Side-chain changes in a minibinder against a bacterial mobilisation domain-containing protein

The target was a bacterial mobilisation domain-containing protein.

Target sequence: MADKVHCIRKTLRLMPEEAKILAKKACDNGMNEAEYIRLLISQKPNDYPEVRKILKELINEVNRIGININQIVFNNNAGLYSKEDKTQLIAYMRKLNQKVDEAVVKIGNQ

Starting binder sequence: NPLKRAWNRVLDAIADSDANKIDLNATLTRNDDGDFDLDVDLVLSNADDADADDDAGRQRLRIHVTTKDKIDAILWFGLFQQFASWLRQ

Modelled complex:
């Protein structure tokens, strides 16, 4: 099929190894080299930074909730939990459940 | 999501129990197929009970989950490990 509208020409100089890698990657993806380059340009530039940002936000939520958890744990009697302490602990853990689920969805793009 | 269900089963077991001692362990391993195996072991007991010779106050929940999703496995295992770490402090 003919190219649709690619009106601007760019010329690149590549080392021989770079040219071989480009040809192989394009072939492996079932496209010519120009198509492959256009695919790379069109990819979201922050795919890795966006995942990192989502993970940083999750870590921040864990840390904020951890302050509350540490208060419950440090006030306990040698690792023994009252019913009220367990209720509070579980409430915070369910909040973390929601945050992890949100992070998984964001990373997986639904 | 089986990892989320495992998490909720652990939380429900803790909330529904009258135990005052919580022992949680989790491990994540990569199996021969390249999938991720999460193993969770929860023991609920009453350490200050005079009849604390094991059987009558102890509740144990073991969960095994396999998933191909690396992100899912890492995030939920991390949550299990963090919770276990908090409980051991």
């Amino acid at each position: 099929m003919a190219d649709k509208v690619h009106c601007i020409r760019k010329t690149l100089r590549l080392m021989p190894e770079e040219a071989k890698i480009l040809a192989k990657k394009a072939c492996d993806n079932g496209m010519n080299e120009a198509e492959y380059i256009r695919l790379l340009i069109s990819q979201k530039p922050n795919d890795y930074p966006e995942v990192r940002k989502i993970l940083k936000e999750l870590i921040n939520e864990v840390n904020r909730i951890g302050i509350n958890i540490n208060q419950i744990v440090f006030n306990n009697n040698a690792g023994l939990y009252s019913k009220e302490d367990k209720t509070q602990l579980i409430a915070y853990m369910r909040k973390l459940n929601q945050k992890v689920d949100e992070a998984v969805v964001k990373i997986g793009n639904q | 999501n089986p990892l989320k269900r495992a998490w909720n089963r652990v939380l429900d077991a803790i909330a529904d129990s009258d135990a005052n001692k919580i022992d949680l362990n989790a491990t994540l391993t990569r199996n021969d197929d390249g999938d991720f195996d999460l193993d969770v072991d929860l023991v609920l007991s009453n350490a200050d009970d005079a009849d604390a010779d094991d059987d009558a106050g102890r509740q144990r929940l073991r969960i095994h989950v396999t998933t191909k999703d690396k992100i899912d496995a890492i995030l939920w295992f991390g949550l299990f490990q963090q919770f276990a770490s908090w409980l051991r402090q």

All structures and binding effects described here were predicted by computation, and none was measured.

1. D12Y, in the binder's first helix, weakened the modelled interaction relative to the starting design, which served as the reference. Asp12 had formed a salt bridge with the target's Arg94, whereas tyrosine found no lasting partner, and binder Ala15 also lost its contact with target Ile90. Removing the negative charge opposite the arginine was the likely cost.

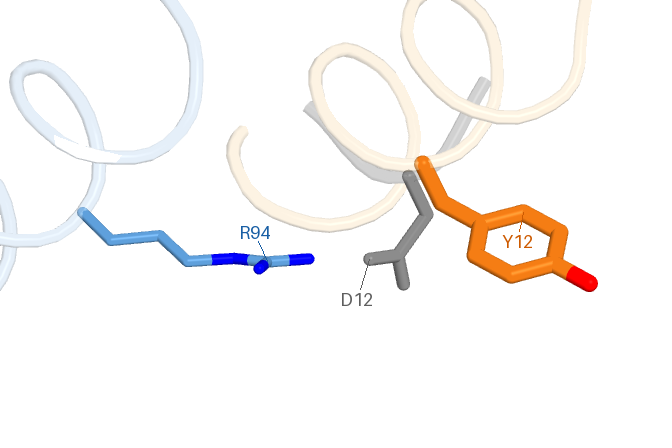
D12Y is shown beside target Arg94, with the old side chain in gray, the new one in orange and the target in blue. Throughout, dashed lines are the polar contacts of just the one model drawn; the discussion ignores those that don't recur across predictions.

2. With L11Y, one position earlier, the modelled interaction got weaker. Like leucine, tyrosine lay against target Ile90, Met93 and Arg94, and it added a hydrogen bond to Arg94. Among other shifts, however, binder Asp12 lost its salt bridge to that arginine and binder Trp86 came off Met93. The larger ring may have disturbed its neighbours more than the new bond was worth.

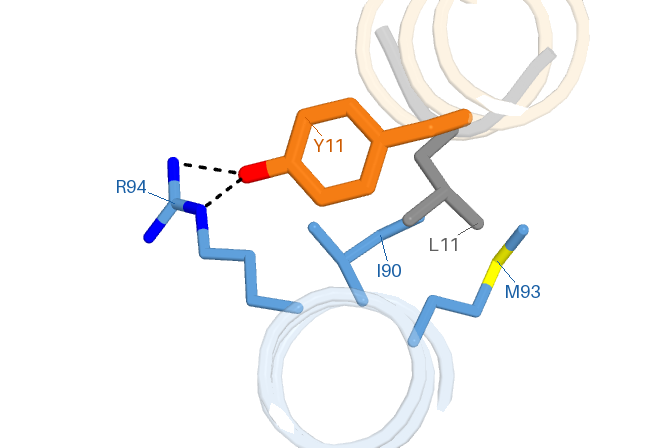
L11Y is shown with target Ile90, Met93 and Arg94.

3. F83R, in the binder's second helix, made the modelled interaction much weaker. Phe83 had rested on target Leu89 and Met93. The variant could not be placed reliably on the target, so its contacts were unknown, but burying a charge against these hydrophobic side chains was probably costly.

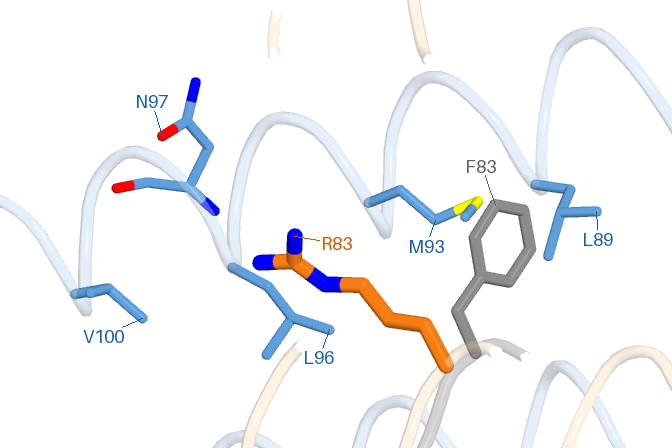
F83R is shown among target Leu89, Met93, Leu96, Asn97 and Val100.

4. W86F, near the end of the same helix, caused a large drop in predicted binding. Trp86 had spanned target Val62, Gly66, Ile69, Met93 and Leu96. No dependable binding arrangement emerged with phenylalanine, whose single ring may have been too small to cover so broad a patch.

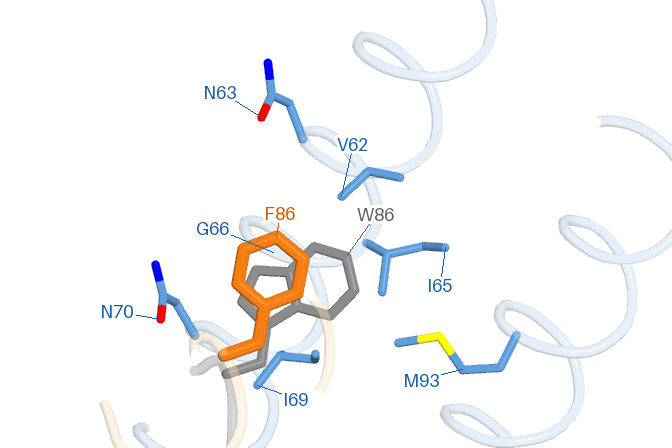
W86F appears with nearby target residues, including Val62, Gly66, Ile69 and Met93.

5. W86Y left the modelled interaction far weaker as well, and the binder's placement was again uncertain. Adding a hydroxyl to a single ring apparently could not replace the wide indole surface that had reached from target Val62 to Leu96.

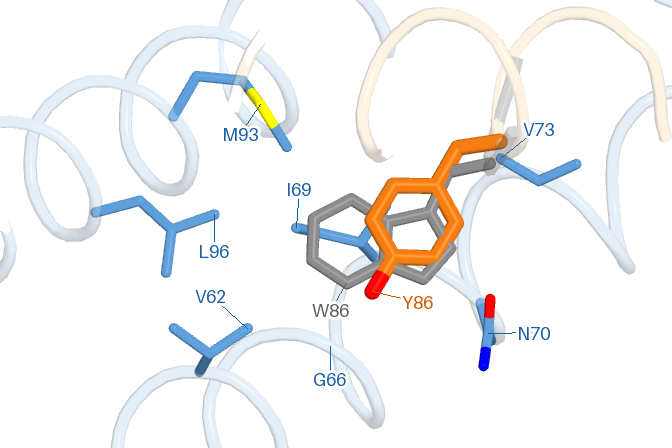
W86Y appears with target residues including Val62, Ile69, Asn70 and Leu96.

6. A15G, in the first helix, made no appreciable difference to predicted binding. The alanine methyl had touched target Ile90, while glycine only grazed it. That small contact seemed dispensable, and the starting design remained the reference.

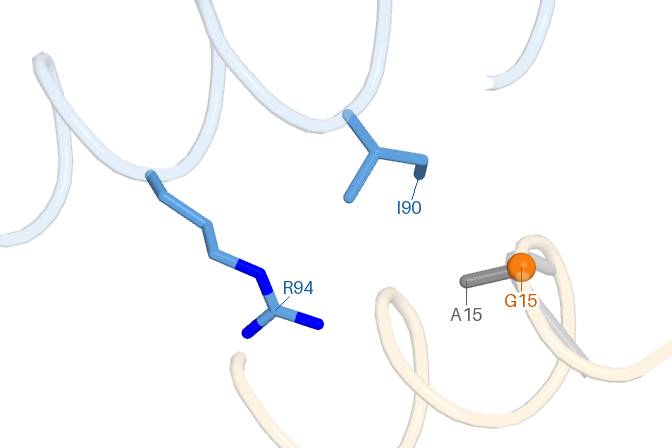
A15G is drawn alongside target Ile90 and Arg94.

7. After D72A, in the second helix, the modelled interaction became much stronger. Asp72 had hardly reached target Val104, but alanine settled against it. Nearby, binder Leu75 gained a contact with target Ala103, and binder Trp76 with target Asp101. A carboxylate is costly to strip of water beside a valine, so a small, nonpolar, helix-favoring residue plausibly suited this spot better. This variant became the reference.

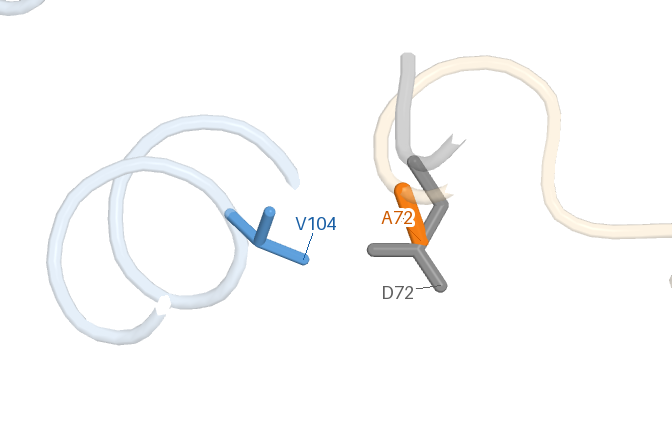
D72A is shown next to target Val104.

8. A50D, in a binder loop, left the modelled interaction essentially unchanged. Neither alanine nor aspartate made a persistent contact with the target, so the added charge presumably faced solvent. The change was not kept.

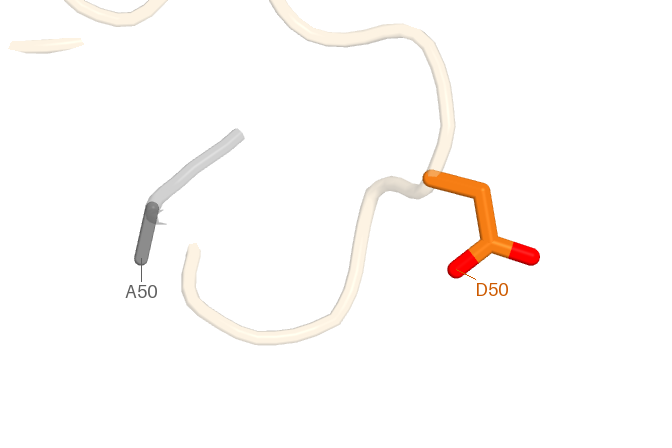
A50D is shown with the old binder laid onto the new pose and no target residue close enough to draw.

9. K21H, on the binder's first strand, had little effect on predicted binding. Lysine and histidine both leaned on Leu80 in a target loop, suggesting that either an aliphatic stem or a ring could supply this contact. Lys21 stayed.

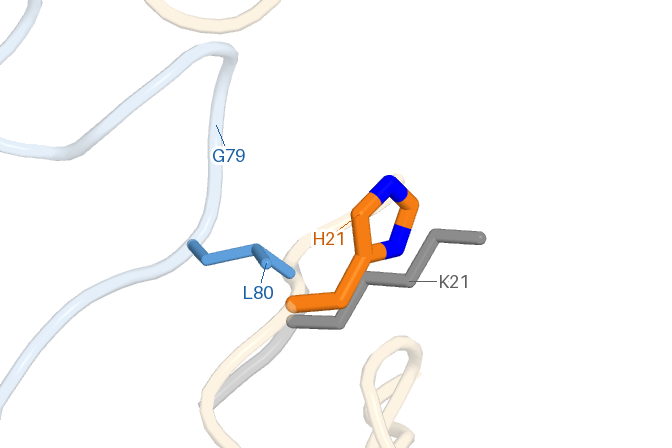
K21H is pictured with target Gly79 and Leu80.

10. I22W, next along that strand, weakened the modelled interaction. Tryptophan kept isoleucine's contacts with target Tyr81 and Lys86 and also reached Leu89. Although some contacts appeared elsewhere, the backbone of binder Ala19 lost its hydrogen bond to Lys86, and binder Ala15 left target Ile90. The extra bulk may have displaced the loop preceding the strand.

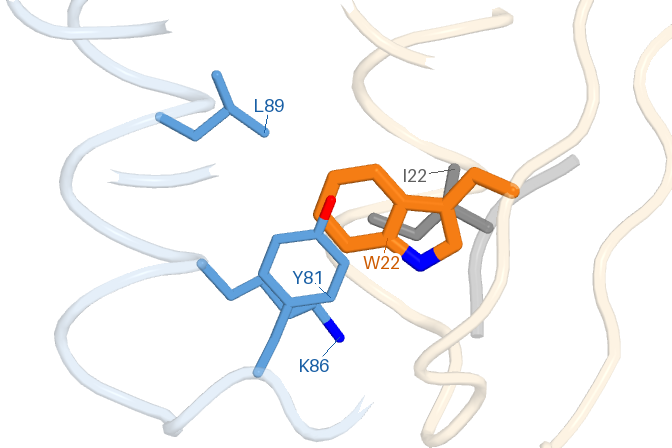
I22W is shown with target Tyr81, Lys86 and Leu89.

11. W86Q sharply weakened the modelled interaction. Glutamine formed a hydrogen bond with target Asn70, but of the patch that tryptophan had covered it retained only Ile69. Contacts shifted elsewhere too, including loss of the bond from the backbone of binder Ile14 to target Lys86. Together with the two aromatic replacements, this pointed to a need for tryptophan's large nonpolar face.

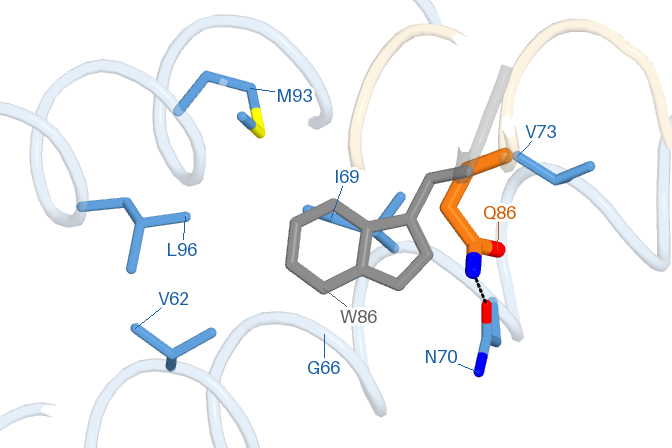
W86Q is drawn among target residues including Val62, Ile69, Asn70 and Met93.

12. With F83Y, the modelled interaction stayed about level. Tyrosine held on to target Met93, exchanged Leu89 for Leu96, and made hydrogen bonds to Asn97 and the Met93 backbone. Binder Trp7 meanwhile lost its contact with Met93. Gains and losses seemed to cancel, so the site tolerated a neutral aromatic with a satisfied hydroxyl far better than arginine. Phe83 was retained.

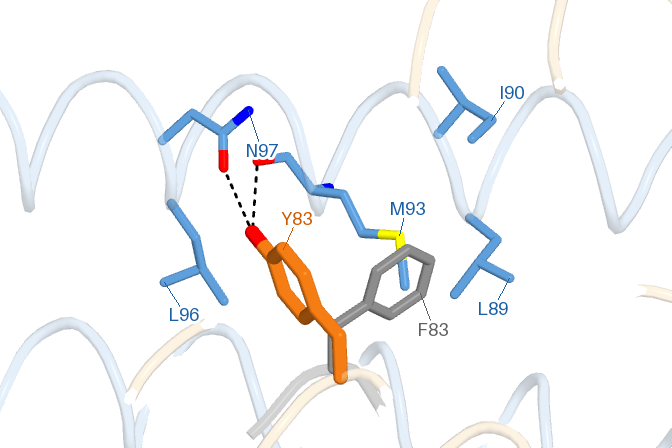
F83Y appears with target Leu89, Ile90, Met93, Leu96 and Asn97.

13. L79V, midway along the second helix, neither strengthened nor weakened the modelled interaction noticeably. Leucine had touched target Leu96 and Val100, while the shorter valine reached only Val100. Binder Leu75 also moved from target Ala103 to Leu55. A smaller hydrophobic residue appeared sufficient, though the reference kept Leu79.

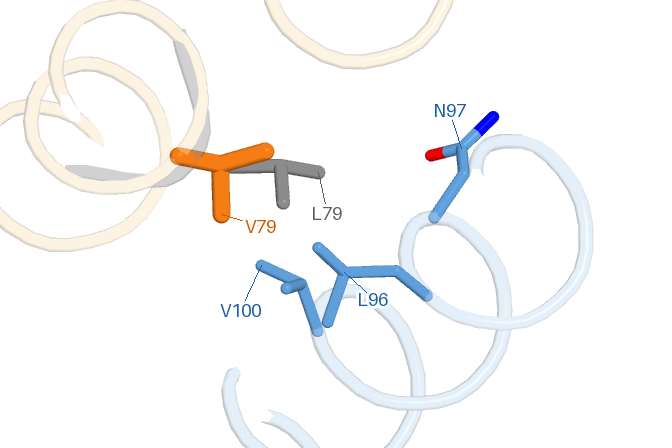
L79V is shown near target Leu96, Asn97 and Val100.

14. I22T produced a much weaker modelled interaction. Isoleucine had sat against target Tyr81 and Lys86, and the threonine variant gave no trustworthy complex to compare. Both residues are beta-branched and suit a strand, so the loss of nonpolar surface was the likelier cause. With tryptophan also disfavored, the position seemed to need both hydrophobicity and moderate size.

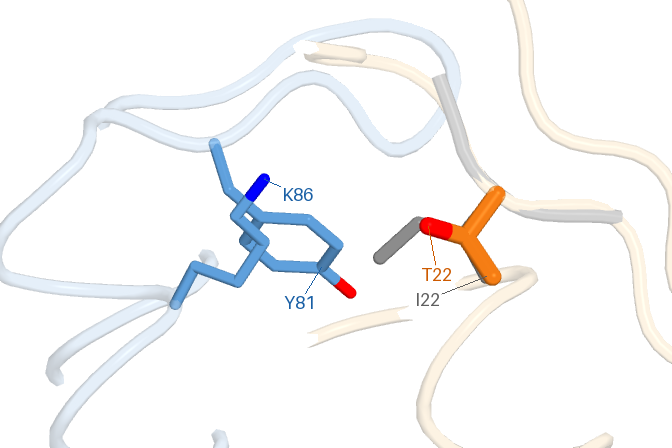
I22T is pictured beside target Tyr81 and Lys86.

15. W7M, in the first helix, strengthened the modelled interaction. Methionine touched target Met93 and Asn97 just as tryptophan had, so its own contacts did not explain the gain. Around it, binder Lys4 gained hydrogen bonds to target Asn97 and Gln98, and binder Asn8 gained one to Arg94, while a few packing contacts elsewhere lapsed. The slimmer, flexible side chain may have let the helix seat its polar residues better. This variant, which also carried D72A, became the reference.

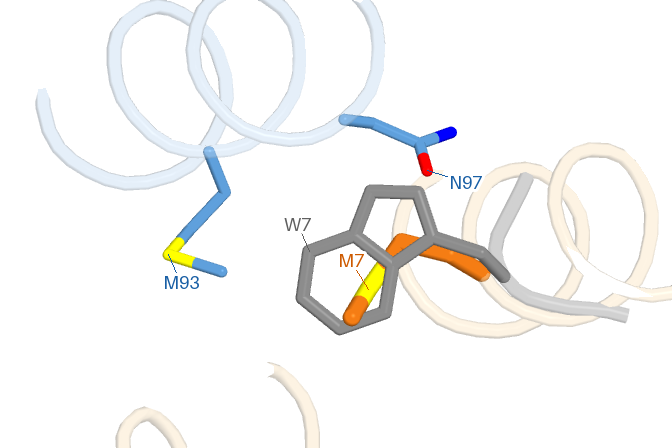
W7M is shown with target Met93 and Asn97.

16. W76F, in the second helix, left predicted binding about where it was. Phenylalanine preserved the packing against target Val100, Asp101 and Val104 but could not make tryptophan's hydrogen bond to Asn97. Either that bond mattered little or new contacts offset it, such as a hydrogen bond from binder Asn1 to Asp101. The change was not carried forward.

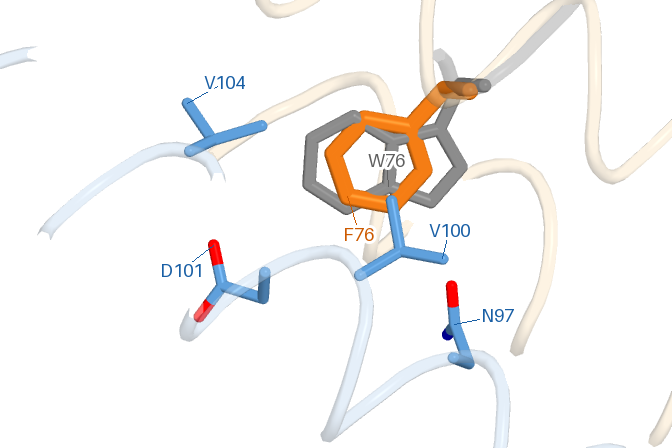
W76F is drawn with target Asn97, Val100, Asp101 and Val104.

17. W76Y gave a modelled interaction comparable to that of the reference. Tyrosine lay on target Val100 and Val104, kept a hydrogen bond to Asn97, and added bonds to the backbone of Asn97 and Asp101. Since all three aromatics fared alike, ring packing probably counted for more here than hydrogen bonding. Trp76 stayed.

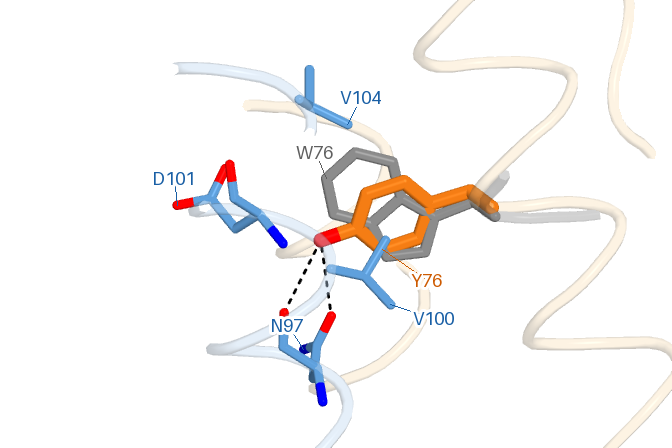
W76Y is drawn with target Asn97, Val100, Asp101 and Val104.

The best design overall was variant 15, combining D72A and W7M. Its modelled interaction was much stronger than that of the starting design, and its interface was predicted with confidence.

Final binder sequence: NPLKRAMNRVLDAIADSDANKIDLNATLTRNDDGDFDLDVDLVLSNADDADADDDAGRQRLRIHVTTKDKIAAILWFGLFQQFASWLRQ

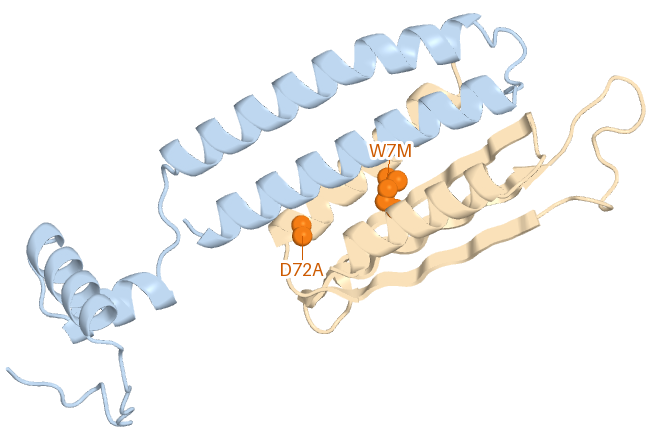
The whole final complex is shown with the target in pale blue, the binder in pale orange and the side chains that differ from the start as orange spheres.

Against this target, the predictions favored a binder that covered the helical surface with well-fitted hydrophobic side chains. The most demanding binder positions were 86, where no tested replacement approached tryptophan against target Gly66, Ile69, Met93 and Leu96, and 22, where isoleucine suited target Tyr81 and Lys86. Binder position 83 called for a neutral aromatic beside target Met93. Alanine was preferred to aspartate at 72, facing target Val104, while the first helix did better with methionine at 7 and leucine at 11 than with the aromatics compared there.

Polar contacts bordered that core, notably the salt bridge from binder Asp12 to target Arg94 and hydrogen bonds from the binder backbone to target Lys86 and Tyr81. There was more freedom at binder position 76, which accepted any of three aromatics, and at 79, which accepted leucine or valine. The single changes tried at 15, 21 and 50 were also tolerated.

The predictions argued against placing charge on hydrophobic patches, shrinking Trp86, making position 22 polar or bulky, and giving up the Asp12 salt bridge. An added hydrogen bond did not by itself signal stronger predicted binding, particularly when existing contacts were lost along with it.